Client: How does a binder cover a greasy patch of leucine, valine and methionine while also satisfying the glutamines and charged residues around it? That is the problem posed by this site on general odorant-binding protein 19a from Acalyptratae.

The target sequence is: MKFHLLLVCVAISLGPIPQSEAGVTEEQMWSAGKLMRDVCLPKYPKVSVEVADNIRNGDIPNSKDTNCYINCILEMMQAIKKGKFQLESTLKQMDIMLPDSYKDEYRKGINLCKDSTVGLKNAPNCDPAHALLSCLKNNIKVFVFP

The starting design, an 86-residue minibinder, is: NDDEDEAEELKRIEKAFREAQAGLKQLRADVLQGKVTKREFEKRKNEILELFIEASKSPEVDARAVFEMLLEIQELIDIVKGFPDD

Co-folded model of the target and the binder:
Amino acid sequence: MKFHLLLVCVAISLGPIPQSEAGVTEEQMWSAGKLMRDVCLPKYPKVSVEVADNIRNGDIPNSKDTNCYINCILEMMQAIKKGKFQLESTLKQMDIMLPDSYKDEYRKGINLCKDSTVGLKNAPNCDPAHALLSCLKNNIKVFVFP
Amino acid sequence: NDDEDEAEELKRIEKAFREAQAGLKQLRADVLQGKVTKREFEKRKNEILELFIEASKSPEVDARAVFEMLLEIQELIDIVKGFPDD
């Protein structure tokens, strides 16, 4: 067991570490999401915190800066690689990061969006990221995004 | 050459992941010992997160390990909130 896991085992006697069967809490989901935003948002200074919050709430503009901010997060989640939607990696990441109550709806929405980036692989302005996230927003009722 | 480019990309990704793991291990030790200011913590935390974003570009990187490391970083953030301001 690596040093991190050993310390986690000691901390478990004093507090919980989630197991895959127990699922992820909403607090843990949002904490991980916030850290992803903290990495990506400073790279796009024309994307304000207000705009990022609007995207999180499903108001998804279509501009180079906002699309590439979204692409940064989706790449970190292994949902997009070089403009191509990564279906299997996305399903795996969702199973890891989402509370159990979110998973069935997300699996359905992700599968409905499996072709959303087809034909956009080489499109400019991070268009595949916009297309994928817009499709997910339209096919997932409880939309969550970092 | 696509095979050579892929092999070099995997080497960079593996290196970034190992550096992120080592950096987090050291940062955690320094936080628990009180050896880091809030400003130093923010800088090192951001450097570690940048390495994770590089590593996360490949499905060869274990997504569960990445998620667990993000949760550990959040625990350190909570601890450092109690430190004196710079």
């Amino acid at each position: 067991m690596k040093f991190h896991l050993l310390l986690v085992c000691v901390a478990i006697s004093l507090g919980p570490i989630p197991q895959s069967e127990a699922g992820v809490t909403e607090e843990q989901m949002w904490s991980a999401g916030k850290l992803m935003r903290d990495v990506c948002l400073p790279k796009y200074p024309k994307v304000s915190v207000e705009v990022a919050d609007n995207i999180r709430n499903g108001d998804i503009p279509n501009s180079k800066d906002t699309n590439c901010y979204i692409n940064c997060i989706l790449e970190m989640m292994q949902a997009i690689k070089k403009g191509k939607f990564q279906l299997e990696s996305t399903l795996k990441q969702m199973d890891i990061m989402l509370p159990d109550s979110y998973k069935d709806e997300y699996r359905k929405g992700i599968n409905l969006c499996k072709d959303s980036t087809v034909g956009l692989k080489n499109a400019p302005n991070c268009d595949p990221a916009h297309a994928l996230l817009s499709c997910l927003k339209n096919n997932i009722k409880v939309f969550v995004f970092p | 050459n696509d095979d050579e480019d892929e092999a070099e990309e995997l080497k960079r990704i593996e290196k970034a992941f190992r550096e992120a793991q080592a950096g987090l291990k050291q940062l955690r030790a320094d936080v628990l010992q009180g050896k880091v200011t809030k400003r130093e913590f923010e800088k090192r935390k951001n450097e570690i997160l940048e390495l994770f974003i590089e590593a996360s570009k490949s499905p060869e990187v274990d997504a569960r390990a990445v998620f667990e490391m993000l949760l550990e970083i959040q625990e350190l953030i909570d601890i450092v909130k109690g430190f004196p301001d710079d």

Consultant: It has to match both shape and polarity. The structures here are computed, and every change in binding is a prediction rather than a measurement.

Client: The first trial edits the binder with Ser56Glu + Phe67Val. Ser56, in helix 2, touches target Met76 and hydrogen-bonds to its backbone. Phe67, in helix 3, lies against target Val24, Ala32, Ile96 and Met97.

Consultant: Predicted binding is far weaker, and no reliable bound arrangement emerges. Valine probably underfills the hydrophobic patch while glutamate crowds a tight spot, but their effects cannot be separated.

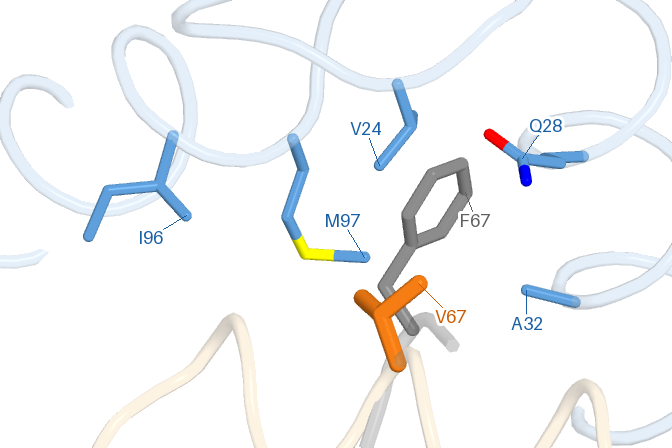
Phe67Val beside target Val24, Gln28, Ala32, Ile96 and Met97, with the old side chain gray, the new one orange and target residues blue. Only one of the repeated predictions is pictured each time, with dashes for its possible hydrogen bonds; only those that persist from model to model count as bonds in the text.

Client: What about Leu49Phe + Ser56Lys? Leu49, in helix 2, rests on target Leu35 and Val39, and Ser56 on target Met76.

Consultant: The predicted effect is strongly negative, and again the binder cannot be placed with confidence. Both side chains grow, so either may obstruct the fit.

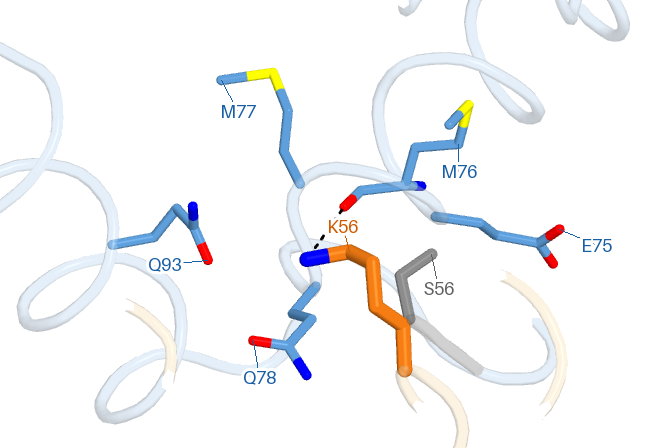
Ser56Lys beside target Glu75, Met76, Met77, Gln78 and Gln93.

Client: And Ile53Ala? That helix 2 isoleucine contacts target Val39 and Met76.

Consultant: This variant is predicted to bind much more tightly and becomes the current lead. Ala53 keeps only the contact with target Met76. The smaller side chain may let the helix settle more comfortably against the target.

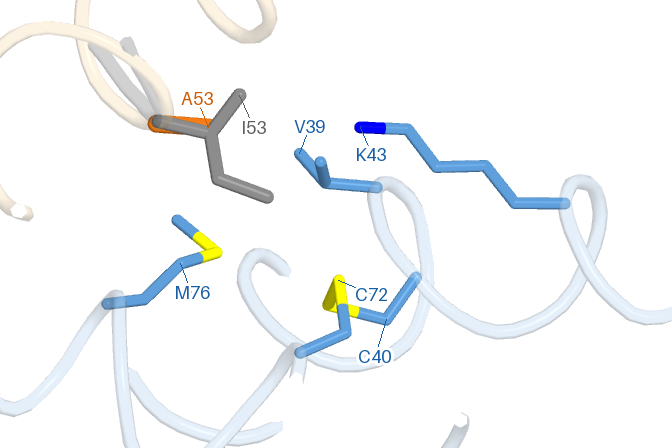
Ile53Ala near target Val39, Lys43 and Met76.

Client: In helix 3, Leu70 touches target Ala32, Leu35 and Met36, and Leu71 touches target Gln28. What does Leu70Trp + Leu71Asn do?

Consultant: The modelled interaction gets much weaker. Those contacts persist and Trp70 also reaches target Met76, but binder Glu9 loses its salt bridge to target Lys82, and binder Val61 its backbone hydrogen bond to target Gln78. The bulky ring may shift the binder, though asparagine could contribute.

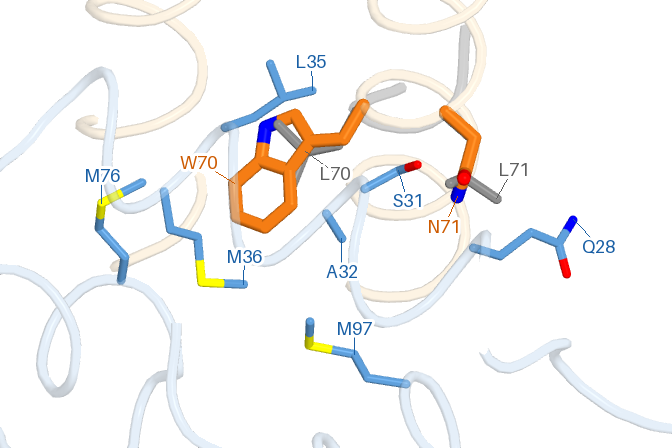
Leu70Trp + Leu71Asn near target Gln28, Ala32, Leu35, Met36 and Met76.

Client: How does Glu50Asp fare? Glu50, in helix 2, forms a salt bridge with target Lys43.

Consultant: Predicted binding is essentially unchanged, so the current lead stays. The shorter aspartate only grazes target Val39 and Lys43, suggesting that the bridge adds little.

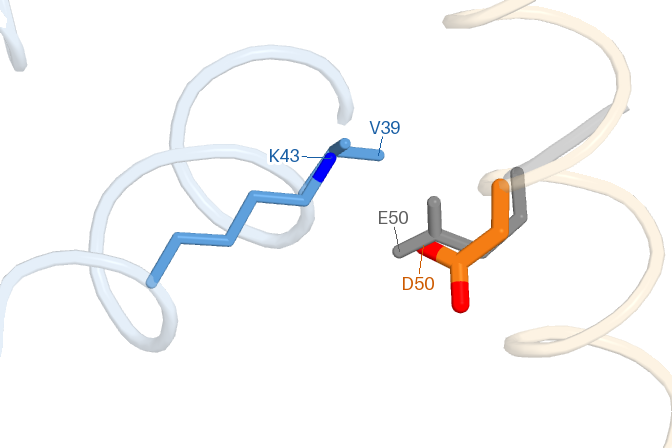
Glu50Asp beside target Val39 and Lys43.

Client: Next is Leu49Gln + Ile77Lys. Leu49 covers target Leu35 and Val39, while Ile77, in helix 3, just brushes target Leu35.

Consultant: The predicted effect is negative and large. Gln49 no longer meets target Val39, binder Ile73 loses target Leu35, and Lys77 sits near target Lys34. Lost hydrophobic cover and repulsion between positive charges are both plausible causes.

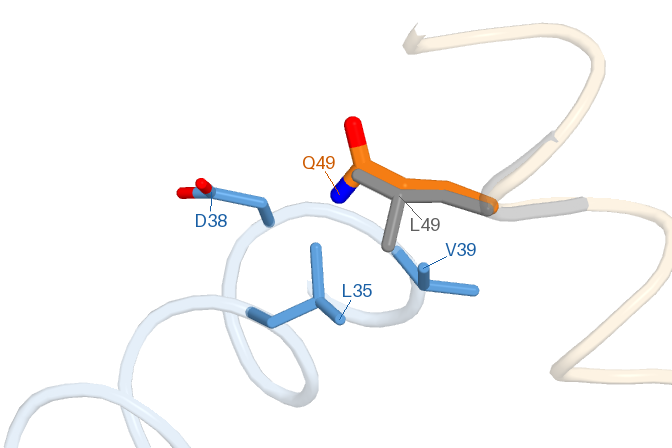
Leu49Gln near target Leu35, Asp38 and Val39, with the old binder overlaid on the new pose.

Client: What of Ser56Ile? In the current lead, Ser56 touches target Met76, and its backbone hydrogen-bonds to target Gln78.

Consultant: It is predicted to bind far more weakly. Ile56 keeps both interactions and also presses on target Gln78, which loses its hydrogen bond to binder Val61. A branched side chain seems too bulky here.

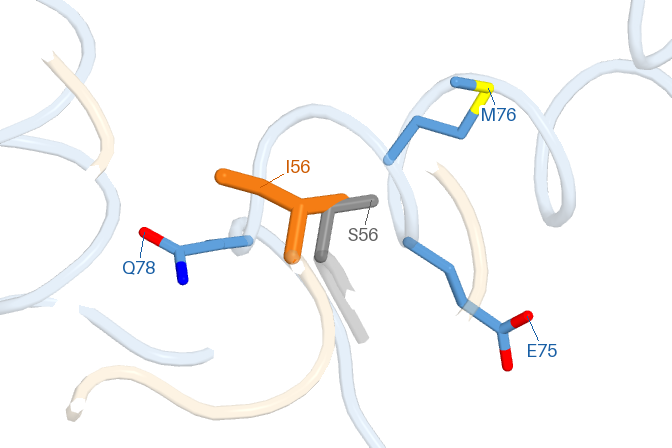
Ser56Ile beside target Glu75, Met76 and Gln78.

Client: And Asn46Met + Ala63Gly? Asn46, in helix 2, has no consistent target contact. Ala63, in helix 3, skims target Gln78, Gln93 and Ile96.

Consultant: Predicted binding is stronger, and both edits enter the current lead. Met46 lightly touches target Asp38 and Val39, Gly63 skims the same residues as before, and binder Ser56 loses its backbone bond to target Gln78. These contacts do not explain the gain.

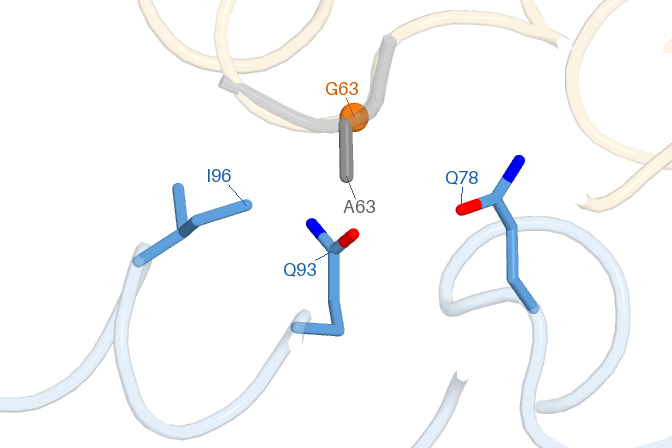
Ala63Gly near target Gln78, Gln93 and Ile96.

Client: What happens with Leu49Thr + Leu70Ile? Leu49 sits on target Leu35 and Val39, and Leu70 on target Ala32 and Leu35.

Consultant: The modelled interaction gets far weaker. Both replacements keep the same partners, so the cause is unclear. Perhaps these beta-branched residues fit less snugly or support their helices less well.

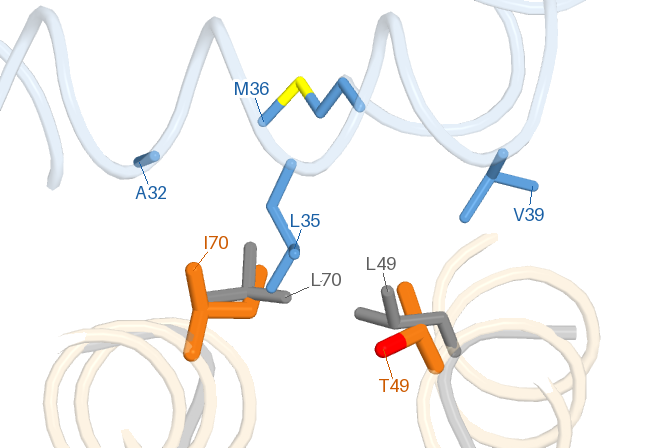
Leu49Thr + Leu70Ile beside target Ala32, Leu35, Met36 and Val39.

Client: How about Ser56Ala, where the serine rests against target Met76?

Consultant: The predicted effect is about neutral, and serine stays. Ala56 keeps that contact and makes a backbone hydrogen bond to target Gln78. Small size appears to matter more than the hydroxyl.

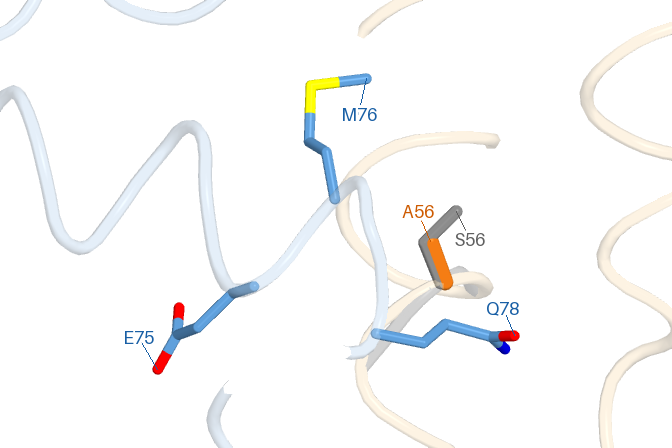
Ser56Ala beside target Glu75, Met76 and Gln78.

Client: Take Val61Ile + Leu70Gln. Val61, in a loop, bonds through its backbone to target Gln78, and Leu70 contacts target Ala32 and Leu35.

Consultant: Predicted binding holds about level, and neither edit is kept. All those contacts survive. A backbone bond need not depend on the side chain, and glutamine's methylene groups may stand in for part of leucine.

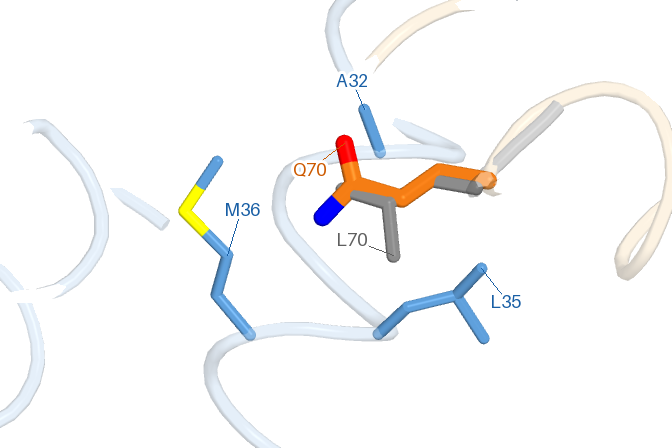
Leu70Gln near target Ala32, Leu35 and Met36.

Client: And Glu50Lys + Leu71Tyr? Glu50 pairs with target Lys43, and Leu71 leans on target Gln28.

Consultant: This design is predicted to bind much more weakly. Lys50 loses the salt bridge and scarcely reaches target Val39, while Tyr71 adds target Ile17. Since aspartate at 50 gives up the bridge harmlessly, the reversed charge or the larger ring is the likelier cause.

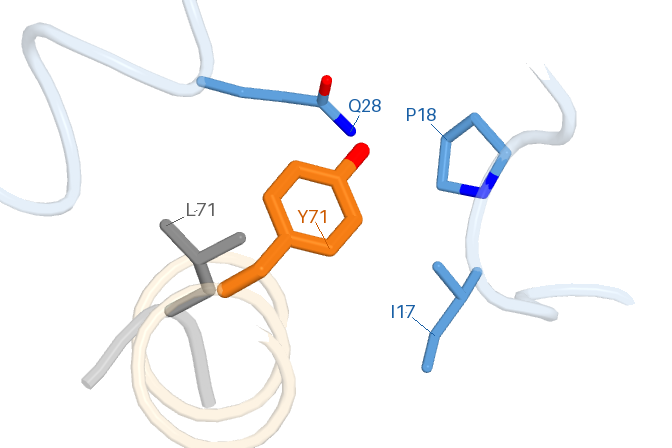
Leu71Tyr beside target Ile17, Pro18 and Gln28.

Client: What does Ser56Tyr do? The serine it replaces touches target Met76.

Consultant: Predicted binding is far weaker, and the edit is not kept. Tyr56 spreads over target Met36, Met76, Gln78 and Gln93, while binder Leu70 loses target Ala32. The ring probably wedges the surfaces apart.

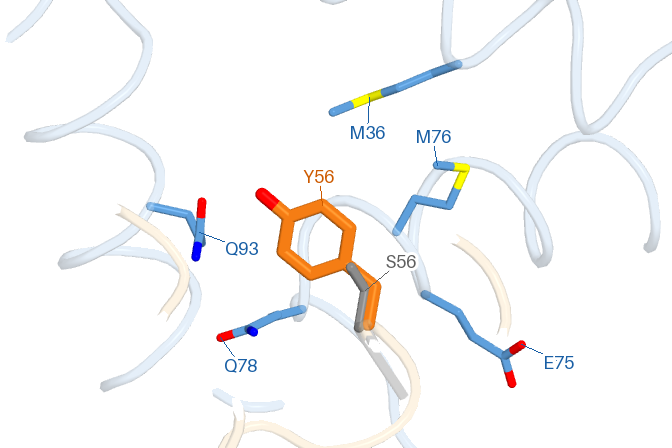
Ser56Tyr near target Met36, Met76, Gln78 and Gln93.

Client: What about Phe52Ile + Val66Leu, in helices 2 and 3? Neither original residue makes lasting contact with the target.

Consultant: The predicted effect is positive, and the pair joins the current lead. Leu66 lies against target Gln78, and Ile52 brushes target Met76. Hydrogen bonds form from binder Ser56 to the backbone of target Met76 and from the backbone of binder Gly63 to target Gln93, while binder Leu70 reaches target Met36. Together the edits may seat both helices better, but neither can take the credit alone.

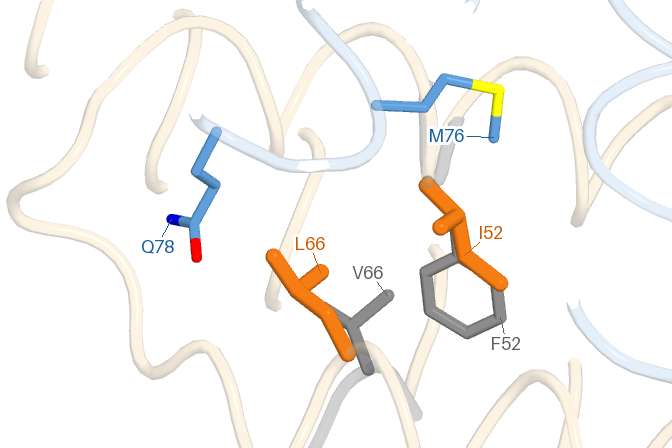
Phe52Ile + Val66Leu beside target Met76 and Gln78.

Client: How does Lys57Leu + Leu66Pro do? Lys57, in helix 2, grazes target Glu75 and Lys81, and Leu66 contacts target Gln78.

Consultant: The modelled interaction gets weaker. Leu57 rests on target Glu75, but Pro66 loses touch with the target, and the hydrogen bonds to target Met76 and Gln93 disappear. Proline may distort helix 3, although its effect is not isolated.

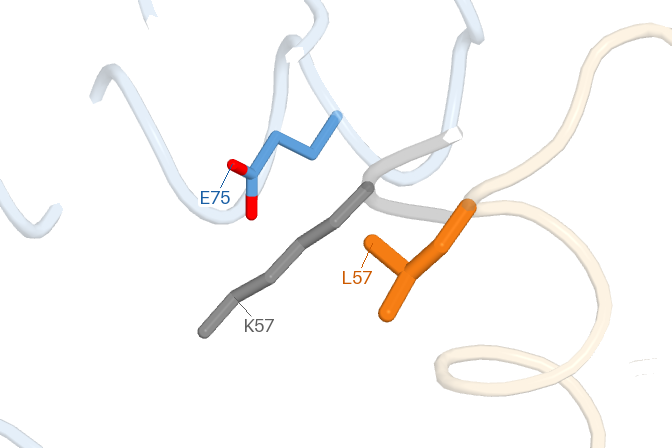
Lys57Leu beside target Glu75.

Client: What of Ser56Glu + Lys57Tyr? Ser56 touches and hydrogen-bonds to target Met76, while Lys57 skims target Glu75 and Lys81.

Consultant: Predicted binding is weaker. Tyr57 lies against both of those charged residues, and Glu56 still touches the methionine but loses the hydrogen bond. Binder Val61 and Leu66 lose their interactions with target Gln78, and binder Gly63 its bond to target Gln93. Crowding at 56 is again a plausible cause.

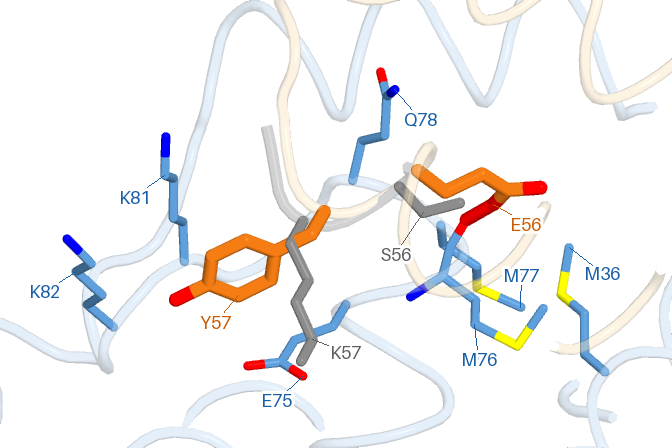
Ser56Glu + Lys57Tyr near target Glu75, Met76, Gln78 and Lys81.

Client: Which design ranks highest overall?

Consultant: The one carrying Asn46Met + Phe52Ile + Ile53Ala + Ala63Gly + Val66Leu, which is predicted to bind far more tightly than the start.

Its sequence is: NDDEDEAEELKRIEKAFREAQAGLKQLRADVLQGKVTKREFEKRKMEILELIAEASKSPEVDGRALFEMLLEIQELIDIVKGFPDD

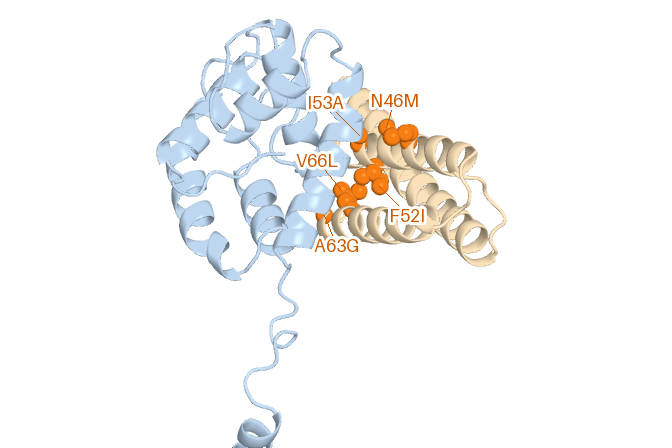
The final complex, with the target pale blue, the binder pale orange and side chains that differ from the start as orange spheres.

Client: What does this target want from a binder?

Consultant: The predictions favor hydrophobic cover over its helices: binder Leu49 on target Leu35 and Val39, and binder Phe67 on target Val24, Ala32, Ile96 and Met97. Binder Leu70, Leu71 and Ile73 extend that surface, though 70 accepts glutamine alongside Val61Ile. Facing target Met76, the predictions favor small residues, with alanine at 53 and serine or alanine at 56. Binder Met46 with Gly63, and Ile52 with Leu66, are favored as pairs, and the binder's backbone supplies hydrogen bonds to target Gln78 and Gln93.

The clearest thing to avoid is bulk at 56, even when it adds contacts. Paired edits also argue, less directly, against replacing binder Leu49, Phe67 or Leu71, and against tryptophan at 70, proline at 66, or lysines facing target Lys34 and Lys43.